Student: The target is a bacterial universal stress protein: MAEVEINKVIIPVDFSSVTNKVVDYATGVAEKLGAHVIFFHVVSDFKGYEMMLVHPSFNQMIEDLKKASKAKIEALVEDHKDLKKGAEGRVAVGDAVEEIIALAEAEKADMIIIGTHGTRGLEKILMGSTAEKVVKKAPCPVLTFNPFK

The starting minibinder is: MSEEEKKEYKIYIDFLKKLLREMYKEMDKKTVEAMLPVKKKEMHEEGVNPDKTIEKTAAEHEAELNN

Here is the predicted structure of the unmutated complex.
Amino acid sequence: MAEVEINKVIIPVDFSSVTNKVVDYATGVAEKLGAHVIFFHVVSDFKGYEMMLVHPSFNQMIEDLKKASKAKIEALVEDHKDLKKGAEGRVAVGDAVEEIIALAEAEKADMIIIGTHGTRGLEKILMGSTAEKVVKKAPCPVLTFNPFK
Amino acid sequence: MSEEEKKEYKIYIDFLKKLLREMYKEMDKKTVEAMLPVKKKEMHEEGVNPDKTIEKTAAEHEAELNN
């Protein structure tokens, strides 16, 4: 039987109020597995709102959002510099599900560890979540974590 | 307002809500609110006119394509 190796783990983050709980759990798992961590955040491309995106003031607000996202990812990496196999941060612009799947494919990631809920998860459970769609489409195992349990 | 103007206004409001929700996740409230006065002033000066907004947006898009 071939031995299962988990060497690279993707941890998507949305910077919600539950992000710290998800990150604490996911990095704990990655450390036990001896895996390298990629923290990943996707900034919305606001598909469907292209006519608004050409407006200079809205474009500037979106650029400020991208800058804030990069700063938060860099801070997250710095806070976890002591992980045995290290951590890195990535930011993409696009659809969260599509970009998470694309990154997992490009990096040949061994696992994705993703939270099932954001800030208002229980109040919004009626809709499909990013986690649900990632589980269905991922090219690798997905570990889901419910930060409210 | 015409039906087209109502539709364009709804898209604008939906976009603004989505953008602000994303910003509040990642930026402190004071920083986001400082940007809002600029946006409100610009809106008031142009008036709430979907046709004018469409014309300005199209002209800005054309300028970007020519650069």

Tutor: All structures and mutation effects here come from computational predictions, not measurements.

Student: The first round is E60R, at a binder position in helix 3 with no steady target contact. What happens?

Tutor: Computed binding goes down, so the start remains our reference, the best design so far. The variant cannot be placed reliably on the target, and the contacts don't explain why.

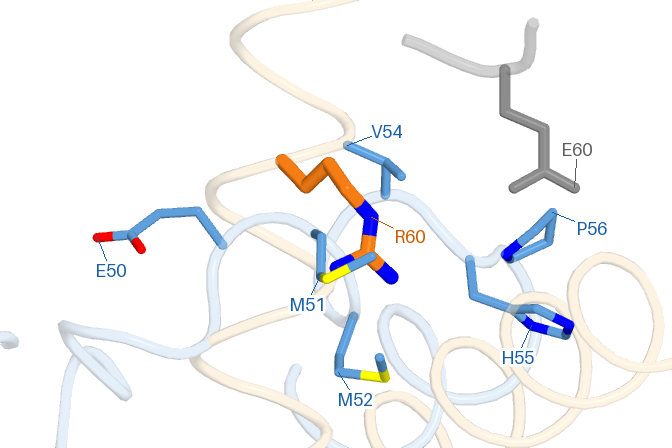
E60R overlaid on the earlier pose near target E50, M52 and H55, with the old side chain gray, the new one orange and target residues blue. These views use one predicted model apiece and draw its polar contacts as dashes; the discussion ignores those that don't recur across predictions.

Student: What about I11M? This helix 1 isoleucine rests against target Y49.

Tutor: It is predicted to be deleterious, and no dependable pose emerges. Flexible methionine may support that tyrosine less well than a stiffer side chain.

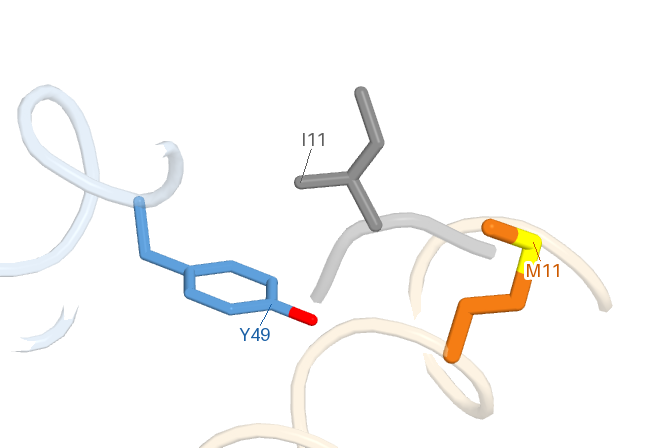
I11M overlaid on the earlier pose, beside target Y49.

Student: Binder E26, in helix 1, touches target F15, H41, L65 and S69, hydrogen bonding to H41 and S69. How does E26V fare?

Tutor: Computed binding goes up sharply, and this becomes the reference. Valine sits against target F15, A68, S69 and K72, while binder K25 trades a backbone hydrogen bond to target K72 for contact with target F15. Burying glutamate's charge probably costs more than its hydrogen bonds repay.

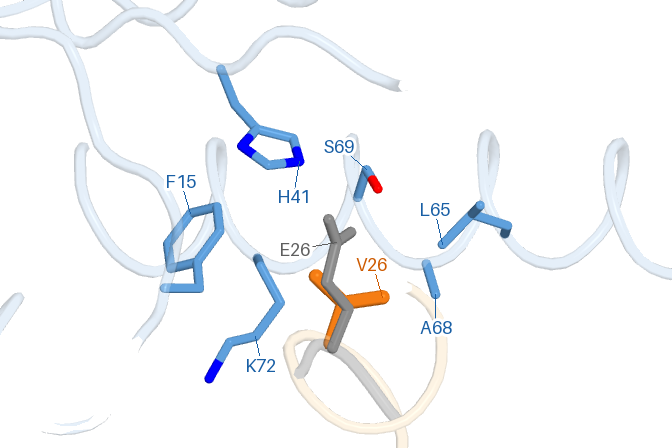
E26V among target F15, H41, A68, S69 and K72.

Student: In helix 2, binder K39 leans on target M61. What does K39R do?

Tutor: It is predicted to be neutral, so the reference stands. Arginine touches target Q60 and M61 and forms a salt bridge with D64. Exposed charge pairs often gain little over contact with water, which may apply here.

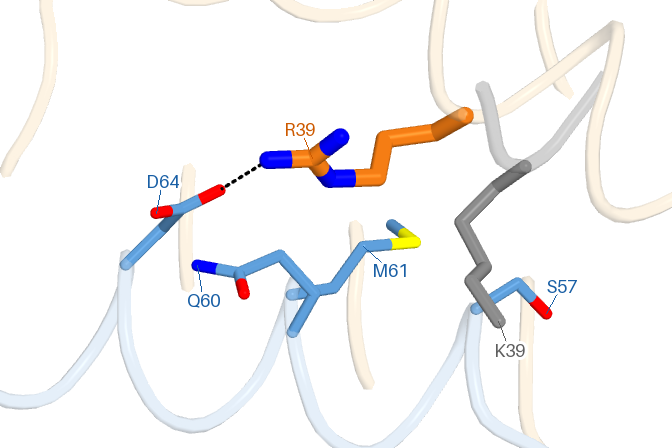
K39R near target Q60, M61 and D64, with the old binder overlaid on the new pose.

Student: And K25M, where the helix 1 lysine touches target F15?

Tutor: Computed binding is about level, and lysine stays. Methionine meets target F15 and S16, and binder E22 gains a hydrogen bond to the backbone of target S44, but these additions apparently contribute little.

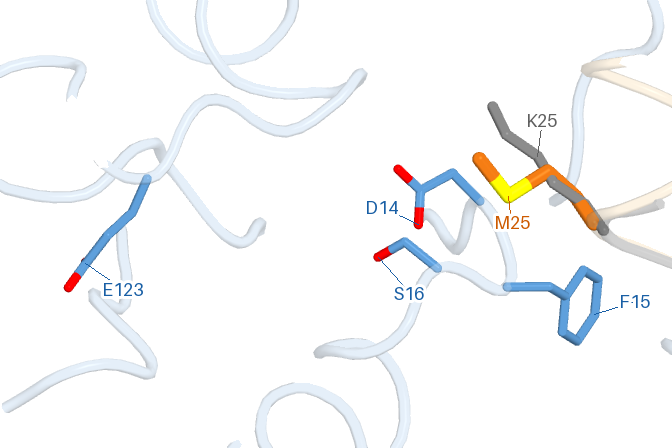
K25M beside target F15 and S16.

Student: Next is I11F+Y12K+E46P. In helix 1, I11 touches target Y49 and M51, and Y12 touches target M52 and F58. Binder E46, in helix 2, has no consistent partner.

Tutor: The set ties by the score and isn't kept. Phenylalanine spreads over target G48, Y49, M51 and M52, lysine retains only M52, and proline finds no lasting contact. Gains and losses might cancel, or each may be small.

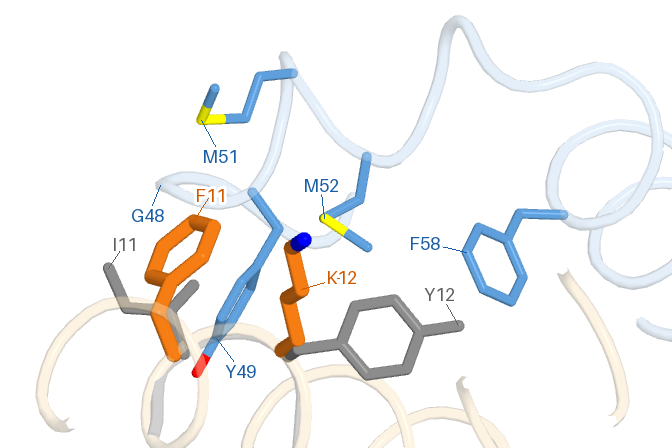
I11F+Y12K near target Y49, M51, M52 and F58.

Student: Binder M23, in helix 1, lies against target M61 and L65. What comes of M23Y?

Tutor: It is inferior by the score. Tyrosine keeps both partners and hydrogen bonds to the backbone of target M61, but binder V26 loses target K72. The rigid ring may disturb neighboring packing.

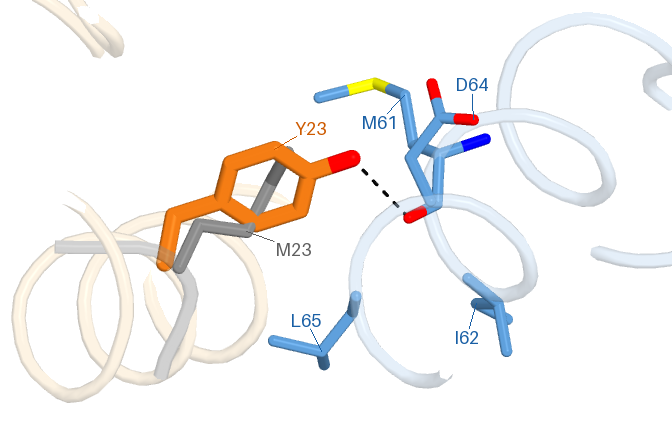
M23Y beside target M61 and L65.

Student: How about D14A? That helix 1 aspartate contacts target Y49.

Tutor: It is predicted to be neutral and isn't carried forward. Alanine still reaches the tyrosine, suggesting that this contact doesn't need a carboxylate.

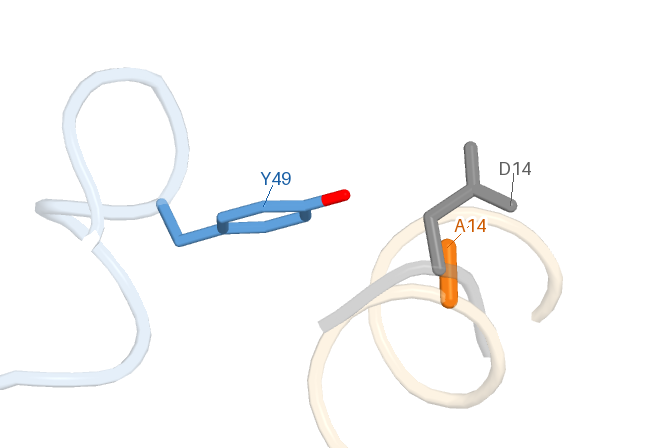
D14A beside target Y49.

Student: F15R+M35V+E64K changes each helix in turn. Binder F15 contacts target F46, Y49, M52, L53 and F58, binder M35 meets target D64, and binder E64 meets target T119. What is the result?

Tutor: Computed binding goes down steeply, leaving no trustworthy pose. Putting arginine's charge into a hydrophobic cluster is a plausible cause, though this round cannot separate the mutations.

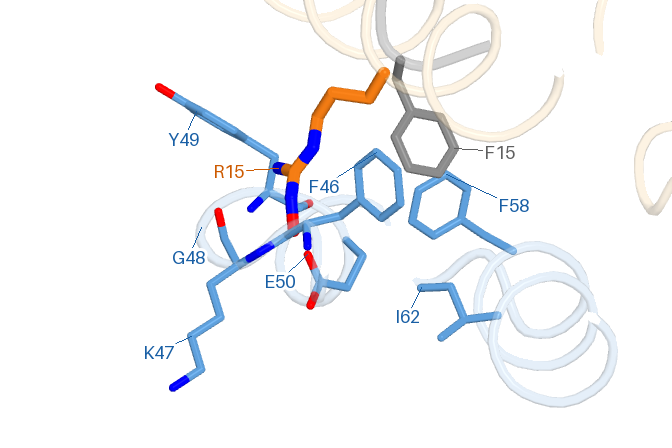
F15R near target F46, Y49 and F58.

Student: What if binder M23, on target M61 and L65, is changed by M23F?

Tutor: That is predicted to be deleterious. The ring adds target D64, but binder K25 loses target F15 and binder V26 loses target K72. The resemblance to tyrosine suggests that ring shape, more than the hydroxyl, is the trouble.

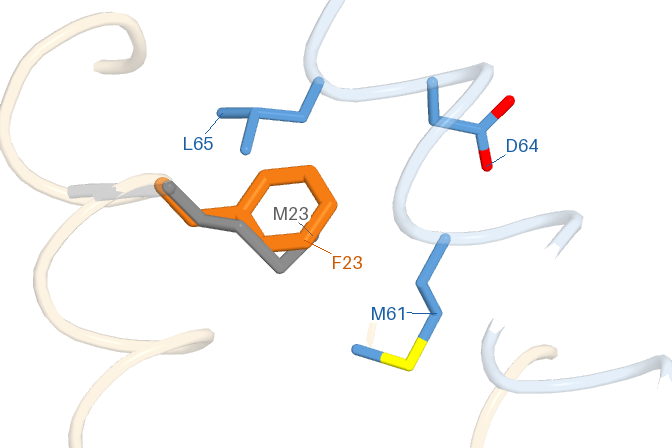
M23F beside target M61, D64 and L65.

Student: Now take Y12K+V38T+E42A. Binder Y12 touches target M52 and F58. In helix 2, V38 has no regular partner and E42 grazes target S57.

Tutor: This is superior by the score, and all three join E26V in the reference. Lysine keeps target M52, threonine brushes S57, and alanine settles against F58. Binder E46 also gains target H55. A small, uncharged residue at 42 may let helix 2 fit closer, but no single mutation can take the credit.

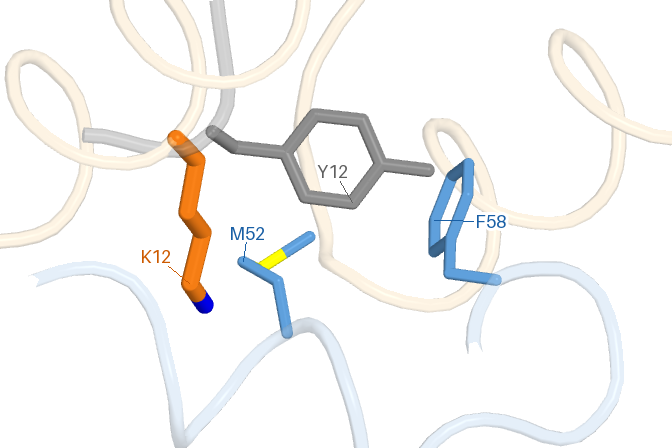
Y12K beside target M52 and F58.

Student: What of F15L+V26W+M43W? Binder F15 sits in the target's cluster around F46 and F58, and V26 contacts target F15, A68, S69 and K72. Binder M43, in helix 2, touches target M52 and F58.

Tutor: It is far inferior by the score, with no reliable placement. Leucine may underfill its site, or either tryptophan may crowd its own.

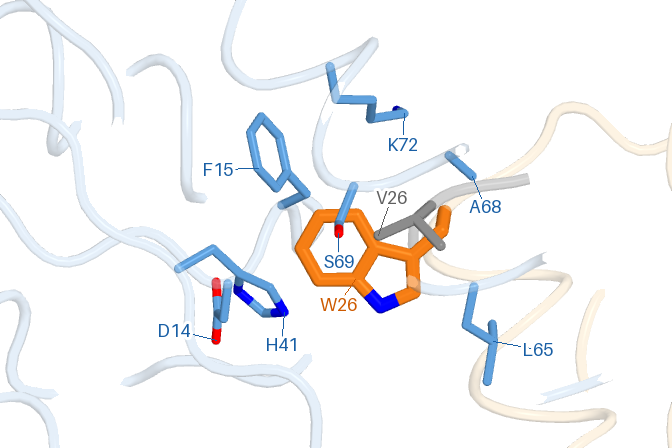
V26W among target F15, H41, A68, S69 and K72.

Student: Then comes K25N+V26I+E46L. Binder K25 skims target D14, F15 and K72, and V26 has those same partners as before. Binder E46 touches target M52 and hydrogen bonds to target H55.

Tutor: Computed binding hardly moves, so the reference holds. Asparagine contacts target F15 and makes a backbone hydrogen bond to K72. Isoleucine adds target H41, and leucine keeps both partners without the hydrogen bond. Position 26 seems to tolerate a slightly larger branched residue, at least in this company.

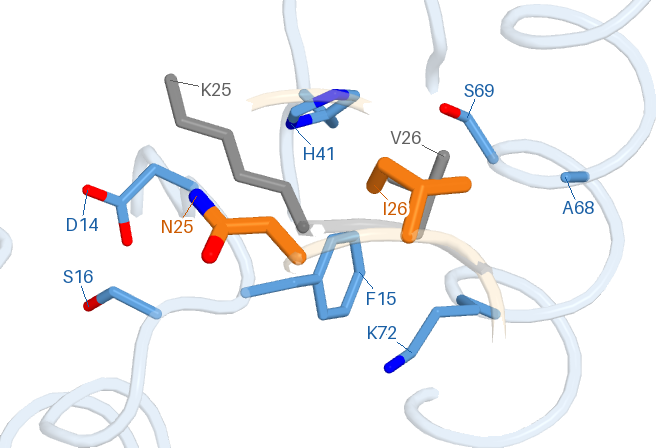
K25N+V26I near target F15, H41 and K72.

Student: How does F15W do alone, given the phenylalanine's contacts with target F46, Y49, M52, L53 and F58?

Tutor: Computed binding goes down. Tryptophan loses target F46 and L53, while binder L19 loses target F58 and binder E46 loses target H55. The larger ring probably cannot seat as deeply.

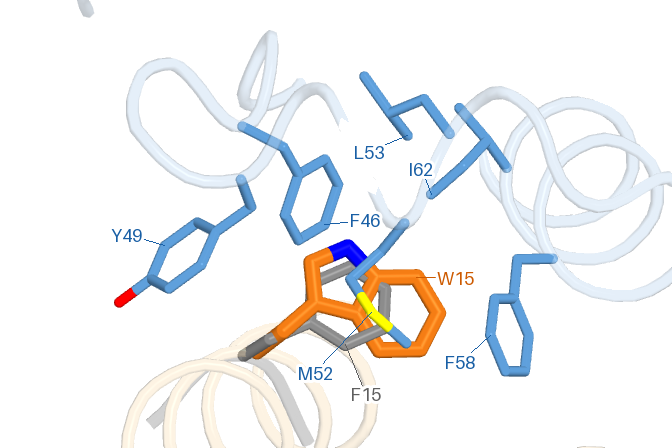
F15W among target F46, Y49, M52, L53 and F58.

Student: And M23L+M35D+E46N? Both binder methionines touch target M61, M23 also reaches target L65, and binder E46 engages target M52 and H55.

Tutor: The combination is predicted to be deleterious. Leucine retains only target L65, asparagine only target M52, and aspartate lands near target D64. Charge repulsion and lost contacts could both contribute.

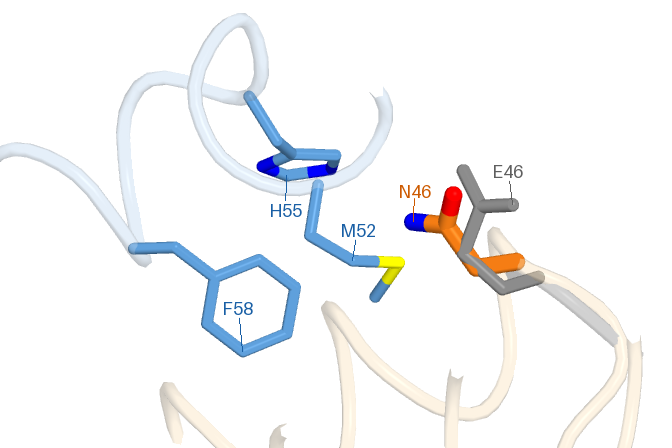
E46N near target M52, H55 and F58.

Student: Consider M23F+K25F+A42S. Binder M23 lies on target M61 and L65, K25 lightly touches target D14, F15 and K72, and A42 meets target F58.

Tutor: It is predicted to be strongly deleterious, and the pose is uncertain. M23F is already unfavorable alone in an earlier reference. Another ring nearby, or polar serine against target F58, may compound that.

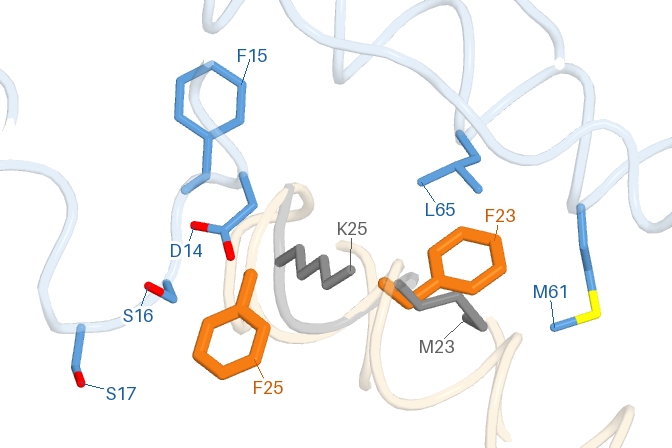
M23F+K25F near target F15, M61 and L65.

Student: In helix 3, binder E64 only brushes target S17 and T119. What does E64A do?

Tutor: It is inferior by the score. Alanine keeps a faint contact with target S17, and binder L19 loses target F58. These small changes don't clearly account for the result.

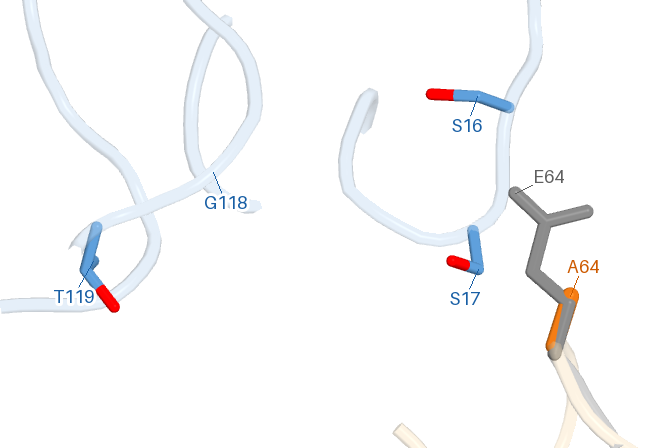
E64A near target S17 and T119.

Student: Binder K39 now lies against target F58 and M61. How about K39I?

Tutor: Computed binding goes up, and the mutation enters the reference. Isoleucine touches target M61, as binder T38 now does, and binder A42 gains target H55. A compact hydrophobic group probably suits the methionine better than long, charged lysine or arginine.

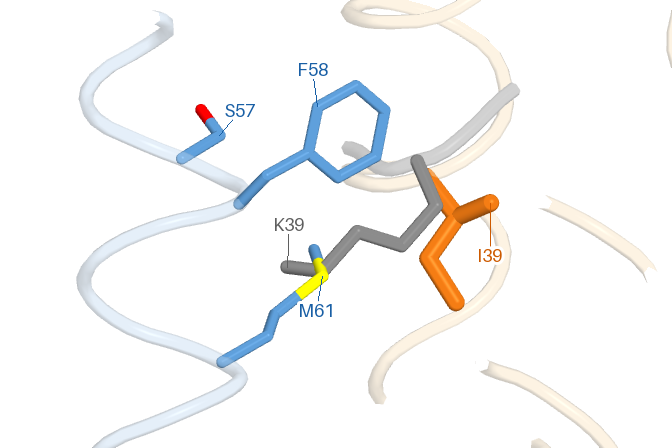
K39I beside target S57, F58 and M61.

Student: What happens with E22M, where the helix 1 glutamate touches target L65?

Tutor: It is predicted to be neutral, so glutamate stays. Methionine adds target V43, S44 and F46, and binder K18 hydrogen bonds to target S44. The cost of ordering flexible side chains may offset the extra contact.

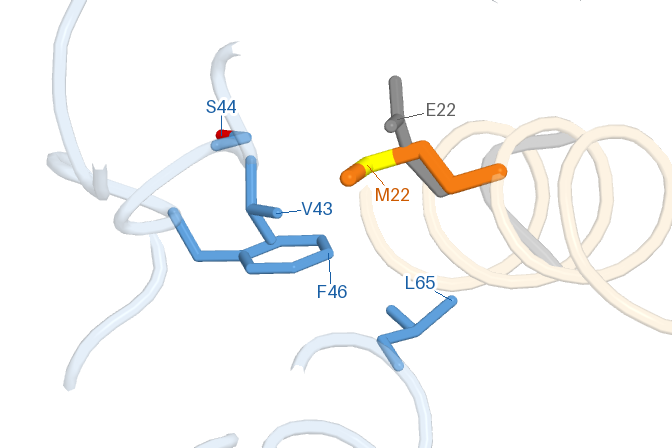
E22M among target V43, S44, F46 and L65.

Student: Which design is best overall?

Tutor: The one carrying Y12K+E26V+V38T+K39I+E42A, which has a confidently predicted interface and is far superior to the start by the score: MSEEEKKEYKIKIDFLKKLLREMYKVMDKKTVEAMLPTIKKAMHEEGVNPDKTIEKTAAEHEAELNN

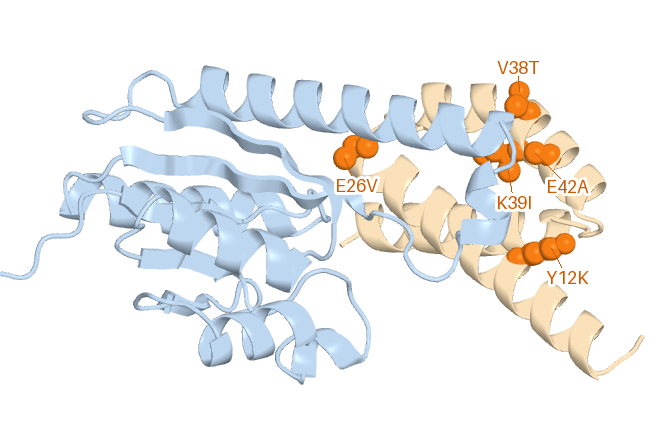
The whole final complex, with the target pale blue, the binder pale orange and side chains that differ from the start as orange spheres.

Student: So what does this target want from a binder?

Tutor: The predictions favor closely fitted hydrophobic side chains on helices 1 and 2. On helix 1, that means phenylalanine at 15 for target F46, Y49, M52, L53 and F58, flanked by binder I11 and L19. It also means flexible methionine at 23 against target L65, and a small branched residue such as valine at 26, by target F15 and A68.

On helix 2, they favor isoleucine at 39 against target M61. Binder A42 and M43 cover target F58, though neither is tested alone. Binder positions 14, 22 and 25 look more tolerant, and extra contacts there need not raise computed binding.

They disfavor glutamate at binder position 26, aromatic rings at 23 and tryptophan at 15, along with I11M, E60R and E64A, so even residues with little target contact can matter. Less certainly, since the evidence comes from combinations, they argue against a charge at 15, tryptophan at 26 or 43, and an acid at 35 facing target D64.